# A nanobody against an Enterococcus WxL domain-containing protein

Target, a WxL domain-containing protein from Enterococcus: MKLTHKLCGAALVAVAGVALAAPNTTKADTMNGKGHIGFTESTGIQTMTDNSTSKDSSGDTGTGSEITSNSTLTITDPGEFGIISVSPLEFKTHSVLSASQETFTADLYDNGGNKMANFVTYTDKRAENVRATHKLSAKLIQQFQTTSGTQLNGAKITYNNVWVNDYANAVQPSSILNNVTVELNQPSVFINNTKGTTNAGYGQHDVKFGETAGSANADKSVTLDIPKAQNPSVIAGDYNGVVEWTLSETL

Starting binder, a nanobody (VHH) of 124 residues: QVQLVESGGGLVQPGGSLRLSCAASGFTDSINVTGWFRQDPGKEREFVAALFEIFGSTAYADSVKGRFTISRDNAKNTLYLQMNNPKPEDTAVYYCARSSDLPGWTKAEYYDYWGQGTQVTVSS

Here is the predicted structure of the unmutated complex.
């Protein structure tokens, strides 16, 4: 049921909400990020295909016969306010024998042959009096599960080394949170831009998980924790989760 | 200093194919997006396709999805628009454009650099 982030008709709804003087949130934009982890009965060696990442060759610049994470990236044009793109999270494929390991790290995002940190790119180019606040938050809305519905109970994603790379004329948001844990149906805040510094939060922002493009801590910055007590026997399969990212204004 | 030069336009039959090229030179700054636009006489420039340089991904206007493909040859610093199964309504002047900014990437006014355009005519 996802109606689109554009249904956020938020642009339309924001206009409608002004006259009534009641609302807690007046404008929001959302985008879903995908997460994947696989488990196999072998010693971590995949069969010839990893179906969780099969590509539509008409839409991707993939490397042909290699198995990769879902590299199809959704890019939207939200105008002055909204989420532009969210990288998918690939936690790779592991043996069920390694299921006693509780913590797994996300792979780097593959920019057509260049590895980089995972990210959320958003923008707020509204006038200062409107932009005075915005909040970027995330919530796991689908627990990691197979297509048959087998779940990784209590699984949660932790985002570390959070920083914001600003583009030309952008101004850093006033508050950037680190070590943020995202779990089922519980929103967690990453950015809380509030009125305080002139133009704070203006422009295009890459929220990145890791210090730089490449390997410096980026390959350890996003983790999936699968509690052993709640998952004593992990069944082989491809488990997919969905993180809903929300950019909203708050006053 | 920055230059974009389109080529490859011309007359094409419906259902045929044509490939446009955009040779780029003089770029030293970060570029977020490179795109193709088209324009009928007396109308605004219309978004056709984009390649997002920083993400390595692409987007298309709905009217061309499945028929047109944007790609790049990094060795030649050249952007391509492969036009398969063109229709008479695809007749236009096609422009290559680049921007250092992502928001507004479907709108011509947000692009900083433009080529001179190349005419494509799809016979009816």
């Amino acid at each position: 049921m996802k109606l689109t982030h554009k249904l956020c008709g938020a642009a339309l709804v924001a206009v409608a909400g002004v006259a009534l003087a009641a609302p807690n949130t007046t404008k929001a934009d959302t985008m879903n990020g995908k997460g994947h982890i696989g488990f196999t009965e072998s010693t971590g060696i995949q069969t010839m295909t990893d179906n969780s990442t099969s590509k539509d060759s008409s839409g991707d610049t993939g490397t042909g016969s290699e198995i990769t994470s879902n590299s199809t990236l959704t890019i939207t044009d939200p105008g002055e306010f909204g989420i532009i793109s969210v990288s998918p999270l690939e936690f790779k494929t592991h043996s069920v024998l390694s299921a006693s390991q509780e913590t797994f790290t996300a792979d780097l995002y593959d920019n057509g042959g260049n590895k980089m940190a995972n990210f959320v790119t958003y923008t707020d180019k509204r006038a200062e009096n409107v932009r005075a606040t915005h909040k970027l938050s995330a919530k796991l809305i689908q627990q990691f599960q197979t297509t048959s519905g087998t779940q990784l109970n209590g699984a949660k994603i932790t985002y570390n080394n959070v920083w914001v790379n600003d583009y030309a004329n952008a101004v850093q948001p006033s508050s950037i949170l680190n070590n943020v844990t995202v779990e089922l149906n519980q929103p967690s805040v990453f950015i809380n831009n509030t009125k305080g510094t002139t133009n704070a939060g203006y422009g295009q922002h890459d929220v990145k998980f890791g210090e730089t493009a490449g390997s410096a801590n980026a390959d350890k910055s996003v983790t999936l924790d699968i509690p052993k007590a709640q998952n004593p026997s992990v069944i082989a399969g491809d488990y997919n989760g969905v993180v809903e990212w929300t950019l909203s204004e708050t006053l | 200093q920055v230059q974009l030069v389109e080529s490859g336009g011309g007359l094409v039959q419906p259902g045929g194919s044509l490939r446009l090229s955009c040779a780029a030179s003089g770029f030293t700054d970060s570029i977020n997006v490179t795109g193709w636009f088209r324009q009928d006489p007396g109308k605004e420039r219309e978004f056709v396709a984009a390649l997002f340089e920083i993400f390595g991904s692409t987007a298309y206007a709905d009217s061309v999805k499945g028929r047109f493909t944007i790609s790049r040859d990094n060795a030649k610093n050249t952007l391509y628009l492969q036009m398969n199964n063109p229709k008479p309504e695809d007749t236009a002047v096609y422009y290559c454009a680049r921007s250092s900014d992502l928001p507004g990437w479907t709108k011509a006014e947000y692009y900083d650099y433009w080529g001179q355009g190349t005419q494509v005519t799809v016979s009816s």

The site on the target combined strands and loops. The strands supplied I84, S85, F119, T121, T123, Q204 and D206, while the loops supplied L73, the stretch from I75 to E80, Y109, N111, M116, K125 and Y167. Residues are numbered sequentially along each chain, not by an antibody scheme.

The nanobody used all three of its binding loops. CDR1 touched the target's Y167, CDR2 lay against a largely hydrophobic patch around the target's L73, I75 and F119, and CDR3 mixed nonpolar contacts with hydrogen bonds and a salt bridge from its D101 to the target's K125. None of these binders was made or assayed; all structures and binding effects are predictions. Each variant was built from the current lead, initially the starting binder, and compared with it.

## Variant 1

Two aromatic binder residues were made smaller: F to V at position 55 and W to Y at position 105. In CDR2, F55 had rested against the target's L73, I75, S85, F119 and T121, with a backbone hydrogen bond to Y109. In CDR3, W105 had covered the target's I75, T76 and D77, its backbone bonding to D77.

The prediction was a much worse binder, and no reliable structure of the complex emerged. Both mutations removed nonpolar surface, which probably left gaps at the interface, although their effects could not be separated.

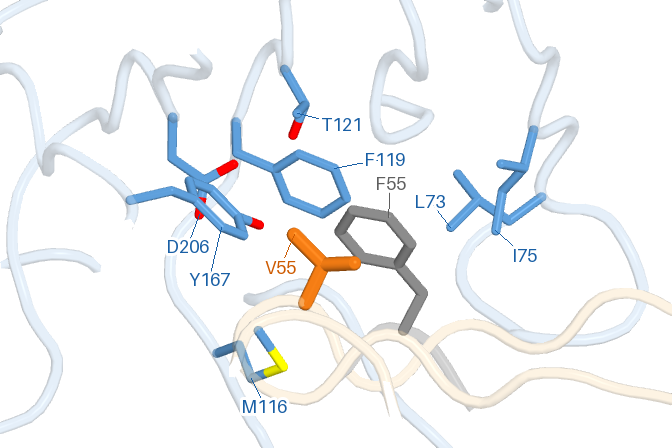
F to V at position 55 near the target's L73, I75 and F119, with the old side chain gray, the new one orange and target residues blue. Only one of the repeated predictions is pictured each time, with dashes for its possible hydrogen bonds; a bond that most other predictions lack is treated as absent in the text.

## Variant 2

The mutations were F to W at position 55 and T to I at position 106. The binder's F55 had occupied the hydrophobic patch, and its T106 had hydrogen-bonded to the target's D77 through both backbone and side chain.

This variant was expected to bind far worse, and its position on the target was uncertain. Isoleucine lacks the hydroxyl that threonine offers a carboxylate, and tryptophan may have been too bulky for the phenylalanine's space. Either could account for the loss.

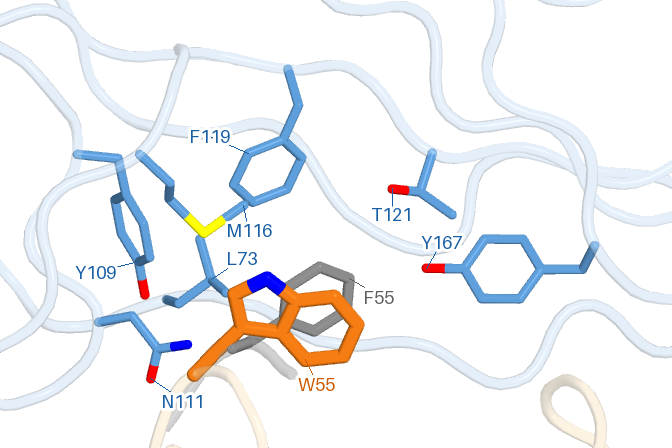
F to W at position 55, overlaid on the lead's pose, near the target's L73, Y109 and F119.

## Variant 3

This variant combined I to L at position 54 with L to N at position 102. The binder's I54 had leaned on the target's Y167 and made a backbone hydrogen bond to N111. Its L102 had touched the target's I84 and Q204, with a backbone bond to the latter.

Relative to the current lead, the pair greatly weakened the predicted association, leaving no dependable model of the contacts. A polar amide is a poor partner for the target's I84, so asparagine was the likelier cause, but the altered branching at position 54 may also have mattered.

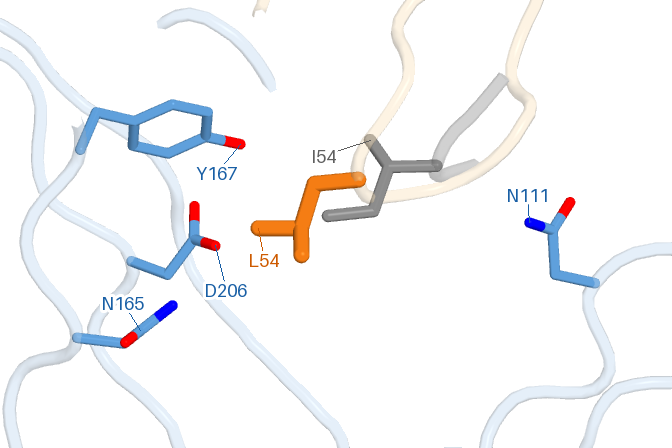
I to L at position 54, near the target's N111 and Y167.

## Variant 4

The mutations were F to V at position 55, L to H at position 102 and G to R at position 104. F55 and L102 had supplied nonpolar contacts from CDR2 and CDR3, while G104 had hydrogen-bonded through its backbone to the target's D77.

Their effect on computed binding was to reduce it sharply, and the binder could not be placed reliably. Shrinking one hydrophobic side chain and making another polar offered a plausible explanation. The arginine's own effect remained unknown.

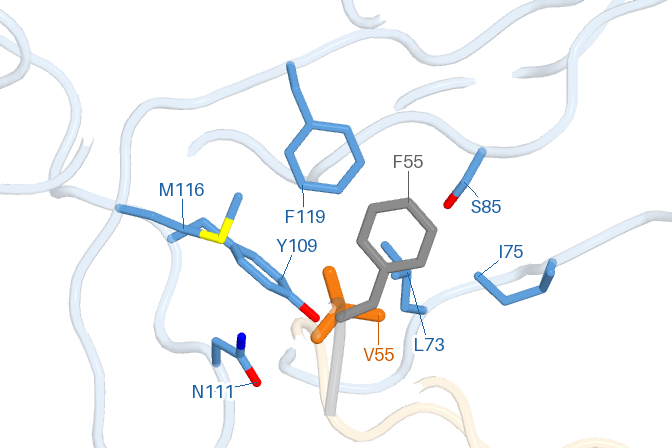
F to V at position 55, overlaid on the lead's pose, near the target's L73, I75 and F119.

## Variant 5

CDR2 received G to D at position 56 and T to R at position 58, and CDR3 received L to I at position 102. G56 had made a backbone hydrogen bond to the target's N111, T58 had lacked a consistent partner, and L102 had lain against the target's I84 and Q204.

Engineered into the current lead, these mutations loosened predicted binding, and the bound arrangement was unresolved. Aspartate may have disturbed a backbone shape open to glycine, or isoleucine may have fitted less well than leucine. No single cause could be assigned.

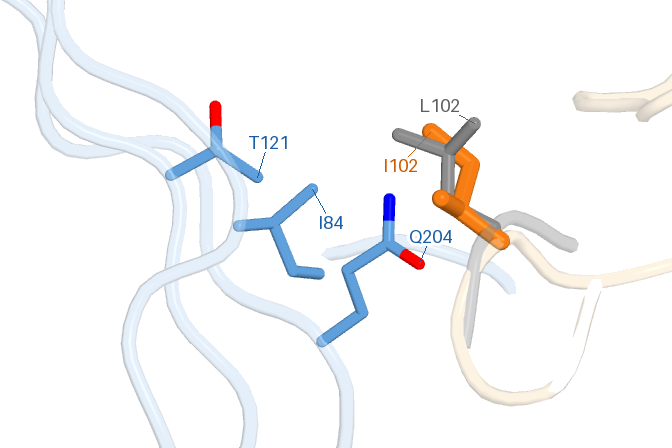
L to I at position 102, near the target's I84, T121 and Q204.

## Variant 6

The mutations were I to L at position 54, F to L at position 55 and L to D at position 102. The original side chains had met the target at Y167, the hydrophobic patch and I84, respectively.

The computed result was a far worse binder with no trustworthy docked structure. Aspartate would bring a charge, costly to strip of water, beside the target's I84, and leucine would not reproduce the flat ring of F55. The starting binder remained the lead.

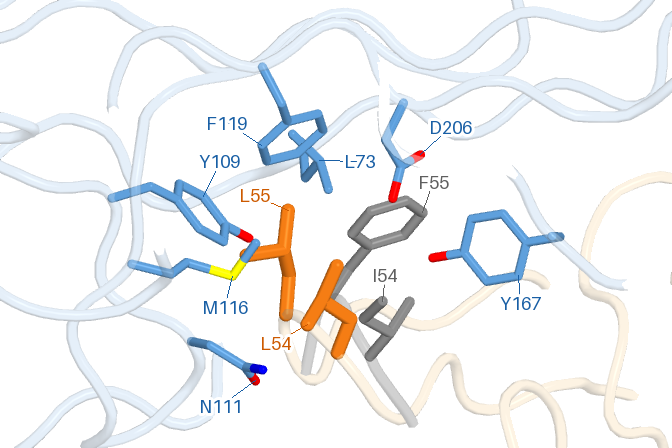
F to L at position 55 and I to L at position 54, overlaid on the lead's pose, near the target's L73, F119 and Y167.

## Variant 7

All the mutations fell in CDR3: P to G at position 103, G to Q at position 104 and E to P at position 109. P103 had touched the target's I84 and T123, G104 had bonded through its backbone to D77, and the binder's E109 had made no regular contact.

This variant was predicted to bind better and became the current lead. The backbone of G103 now hydrogen-bonded to the target's Q204, while Q104 kept the bond to D77 and also rested on G79. P109 stayed clear of the target.

The binder settled somewhat differently: its S57 reached the target's L73 and its L102 reached Y167, while G56 lost its bond to N111. Exchanging proline for glycine frees the backbone and supplies an amide hydrogen, which may have let CDR3 fit more closely. The gain could be credited only to the mutations as a group.

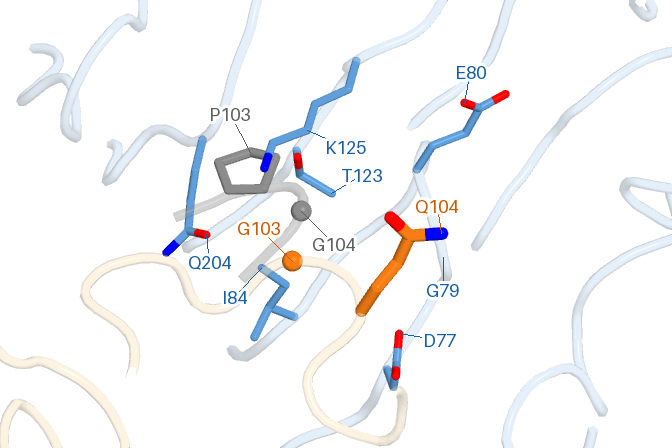
P to G at position 103 and G to Q at position 104, near the target's D77, G79, I84 and Q204.

## Variant 8

The only mutation was I to V at position 31, a CDR1 residue that had made no sustained contact with the target.

Relative to the current lead, it did not appreciably alter the predicted association and was not kept. Valine likewise found no partner, so the missing methylene group probably mattered little.

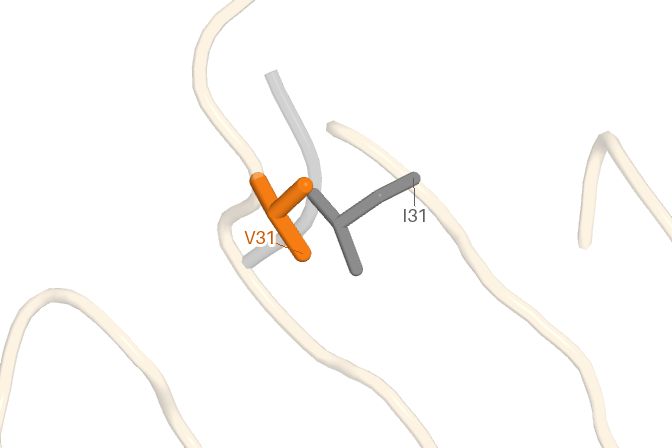
I to V at position 31, with no target residue near enough to be shown.

## Variant 9

The mutation was T to H at position 58 in CDR2. In the current lead, T58 had only grazed the target's S69, N70 and S71.

What this did to modelled binding was essentially nothing, and threonine was retained. H58 did form a hydrogen bond to the target's S69 and lay against S69 and S71. At the rim of an interface, such polar contacts may merely replace equally good ones with water.

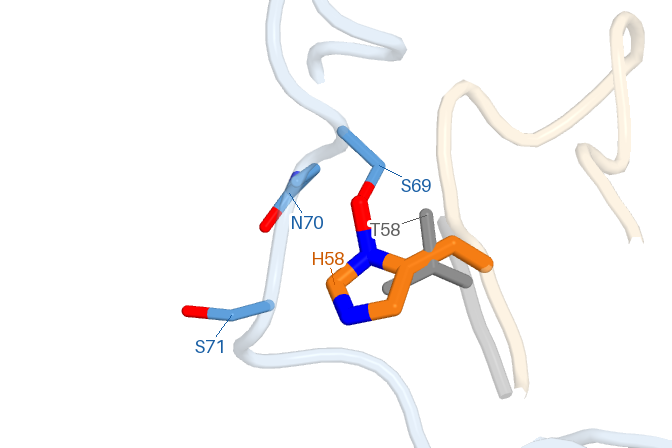
T to H at position 58, near the target's S69, N70 and S71.

## Variant 10

The mutation was N to L at position 32 in CDR1, where the asparagine had rested against the target's Y167.

Introduced into the current lead, it tightened predicted binding and was carried forward. L32 touched the same tyrosine, and a nonpolar side chain probably suited the aromatic ring better than an amide had.

The binder also moved. Its S100 gained a backbone hydrogen bond to the target's Q204, and its K107 gained a salt bridge with D77. Meanwhile Q204 lost its nonpolar contact with the binder's L102 and its bond to G103. Some of the benefit may therefore have arisen away from the mutation.

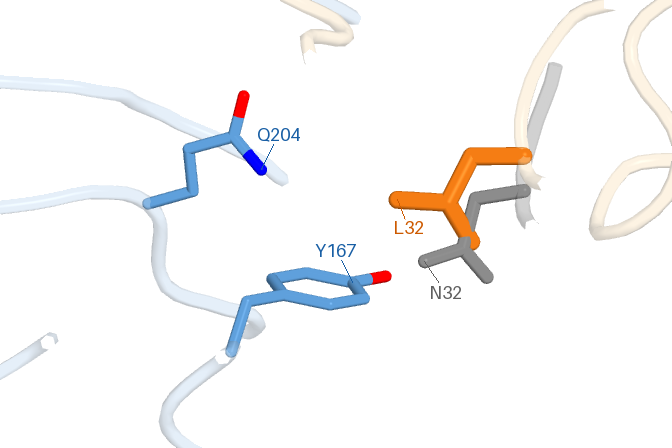
N to L at position 32, near the target's Y167 and Q204.

## Variant 11

CDR3 received S to P at position 100, G to R at position 103 and K to Y at position 107. The backbone of S100 had bonded to the target's Q204, that of G103 now paired with the backbone of the target's G79, and K107 had formed the salt bridge with D77.

The prediction was a much worse binder, without a credible bound structure. Each mutation carried a possible cost: proline restricts the backbone and cannot donate a hydrogen bond, arginine needs far more room than glycine, and tyrosine has no positive charge to offer an aspartate.

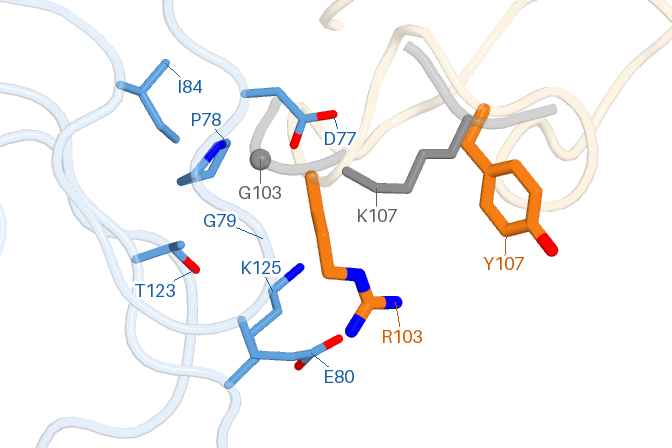
G to R at position 103 and K to Y at position 107, near the target's D77, G79 and I84.

## Variant 12

The mutations were S to N at position 57, S to L at position 100 and G to A at position 103. S57 had touched the target's L73, while S100 and G103 had made backbone bonds to Q204 and G79, respectively.

This variant was expected to bind far worse and was set aside. N57 hydrogen-bonded to the backbone of the target's L73 and touched L73 and I75. L100 lost hold of the target, and A103 traded G79 for contact with T123 and a backbone bond to Q204. As the binder repositioned, its G56 regained the target's N111 and its L102 again lay against Q204.

These contacts did not readily explain so large a loss. CDR3 may have been pushed out of a more favorable conformation.

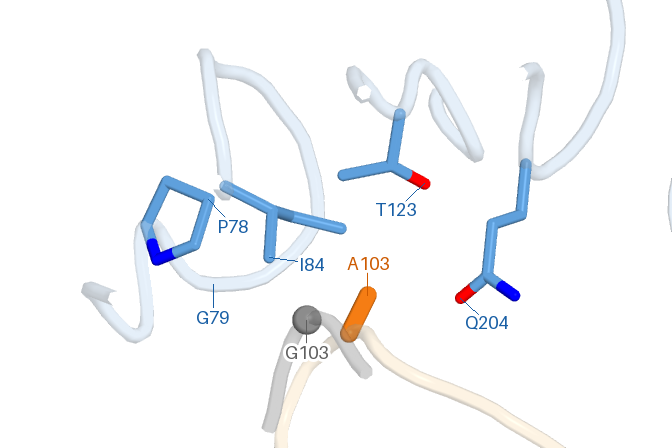
G to A at position 103, near the target's G79, T123 and Q204.

## Variant 13

The single mutation was F to N at position 55, replacing the ring that had rested on the target's L73, I75, S85, F119 and T121.

Relative to the current lead, it severely weakened the predicted association, and no convincing complex was obtained. Here the loss could be traced to position 55 alone. A small polar amide presumably could neither fill the hydrophobic patch nor find good hydrogen-bond partners there.

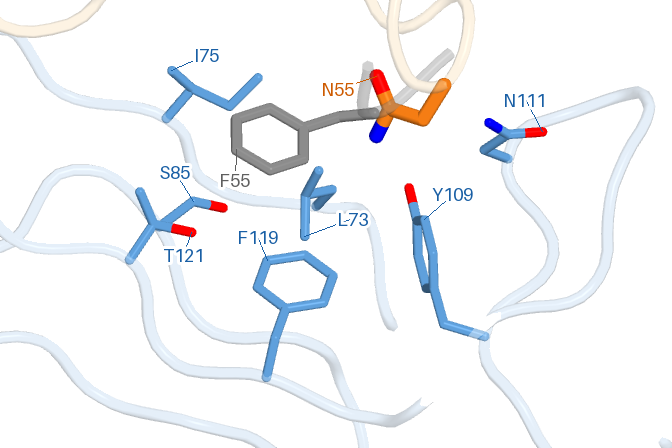
F to N at position 55, overlaid on the lead's pose, near the target's L73, I75 and F119.

## Variant 14

The mutation was W to I at position 105. W105 had lain along the target's I75, T76 and D77, its side chain hydrogen-bonding to the backbone of T76 and its own backbone to D77.

The effect on computed binding was to reduce it greatly, leaving the binder's placement in doubt. Hydrophobicity alone appeared insufficient, since isoleucine offers neither the broad face of an indole nor its hydrogen-bond donor.

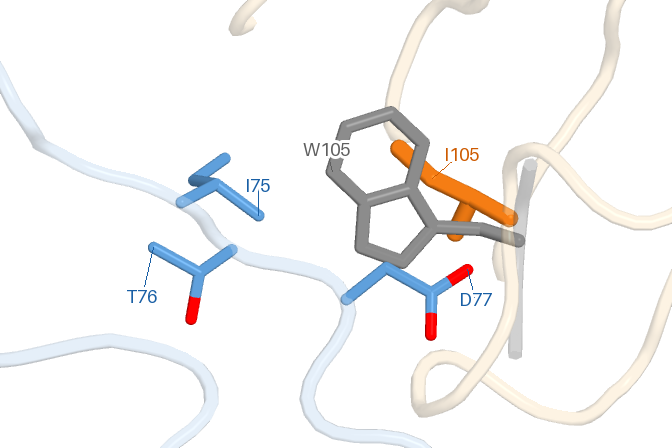
W to I at position 105, overlaid on the lead's pose, near the target's I75, T76 and D77.

## Variant 15

CDR2 received E to I at position 53 and S to W at position 57. E53 had only brushed the target's N111, and S57 had sat against L73.

Built into the current lead, the pair markedly loosened predicted binding, and the new contacts could not be established. Tryptophan may have been too large for the space beside the target's L73, although the isoleucine was not tested separately.

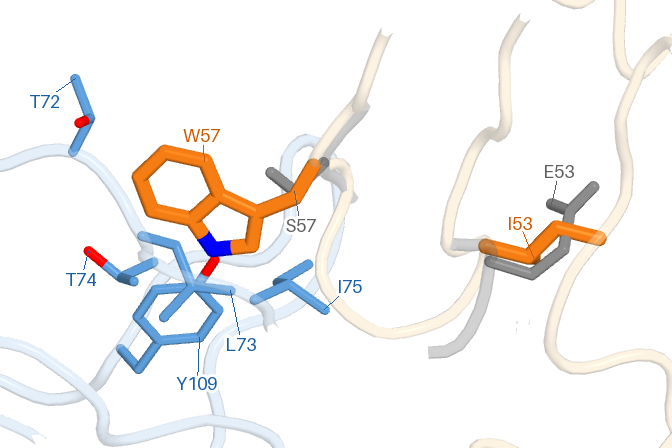
S to W at position 57 and E to I at position 53, overlaid on the lead's pose, near the target's L73, I75 and Y109.

## Variant 16

The mutations were E to V at position 53 in CDR2 and S to G at position 99 in CDR3. E53 had made only glancing contact with the target's N111, and S99 had had no regular partner.

The computed result was a better binder, which became the current lead. V53 remained at the fringe of the target's N111, G99 stayed out of contact, and the binder's F55 no longer touched the target's S85. The contacts did not explain the gain; either mutation may have acted on loop shape. The tolerance of valine, which resembles isoleucine, hinted that tryptophan had been the main problem in variant 15.

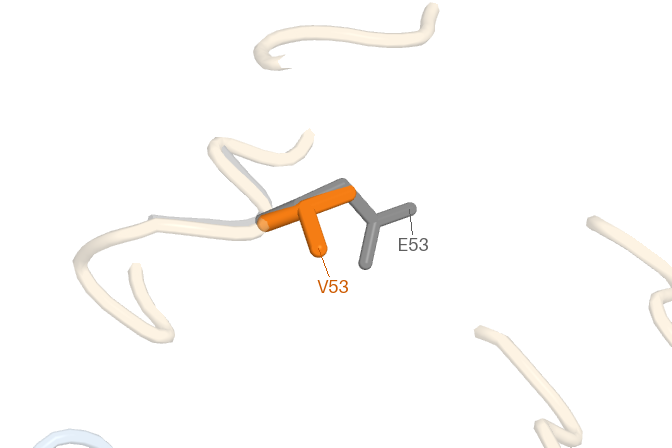
E to V at position 53, with no target residue near enough to be shown.

## Variant 17

All the mutations lay in CDR2: F to V at position 52, I to T at position 54 and F to L at position 55. F52 had touched the target's I75, and I54 had touched Y167 with a backbone bond to N111. F55 had spanned the target's L73, I75, F119 and T121 and bonded to Y109.

This variant was predicted to bind far worse and was not adopted. V52 still reached the target's I75, but T54 only skimmed N111, M116 and Y167. L55 kept the backbone bond to Y109 and the contact with F119, yet lost L73, I75 and T121. The smaller side chains probably left the hydrophobic surface poorly covered.

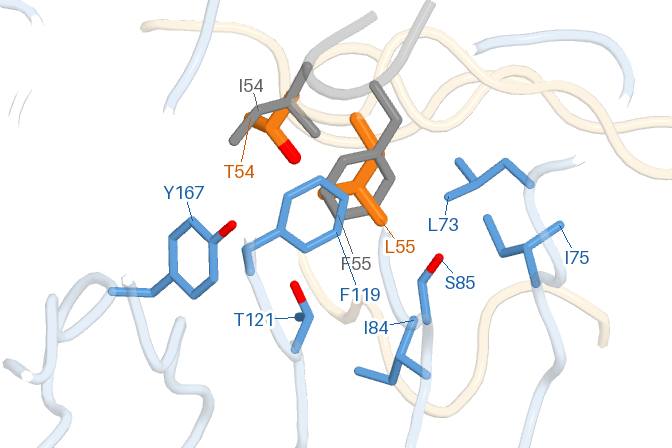
F to L at position 55 and I to T at position 54, near the target's L73, I75, F119 and Y167.

## The resulting design

The best design was variant 16, predicted to bind far better than the starting nanobody through a confidently modelled interface. It carried N to L at position 32, E to V at position 53, S to G at position 99, P to G at position 103, G to Q at position 104 and E to P at position 109.

Its sequence: QVQLVESGGGLVQPGGSLRLSCAASGFTDSILVTGWFRQDPGKEREFVAALFVIFGSTAYADSVKGRFTISRDNAKNTLYLQMNNPKPEDTAVYYCARGSDLGQWTKAPYYDYWGQGTQVTVSS

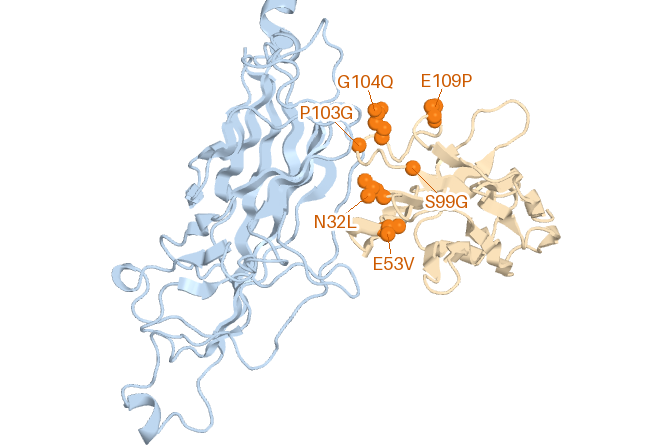
The whole final complex, with the target pale blue, the binder pale orange and the side chains that differ from the start as orange spheres.

## What the target asks of a binder

The predictions favored two aromatic anchors on the binder, each supported by a single mutation: F55 against the target's L73, I75, F119 and T121, and W105 along I75 to D77. Around them, they favored nonpolar side chains, with L32, I54 and L102 gathered at the target's Y167, L102 also on I84, and F52 on I75. Of these, only position 32 was tested alone.

The polar contacts of the favored design centered on the target's D77, which received the hydroxyl of the binder's T106, the positive charge of K107 and backbone bonds from CDR3. The binder's D101, never varied, paired with the target's K125. Backbone bonds from the binder's S100 and L102 to the target's Q204, and from G103 to G79, suggested that loop shape mattered too. The best design combined glycine at 99 and 103 with valine at 53, glutamine at 104 and proline at 109, whose separate contributions were unknown.

The predictions disfavored replacing either anchor. With less certainty, because other mutations came alongside, they also disfavored polar or charged residues at binder position 102, larger ones at 57, 100 and 103, and loss of the side chains that bonded to the target's D77. The changes tried at positions 31 and 58 made little predicted difference, even where they added a hydrogen bond.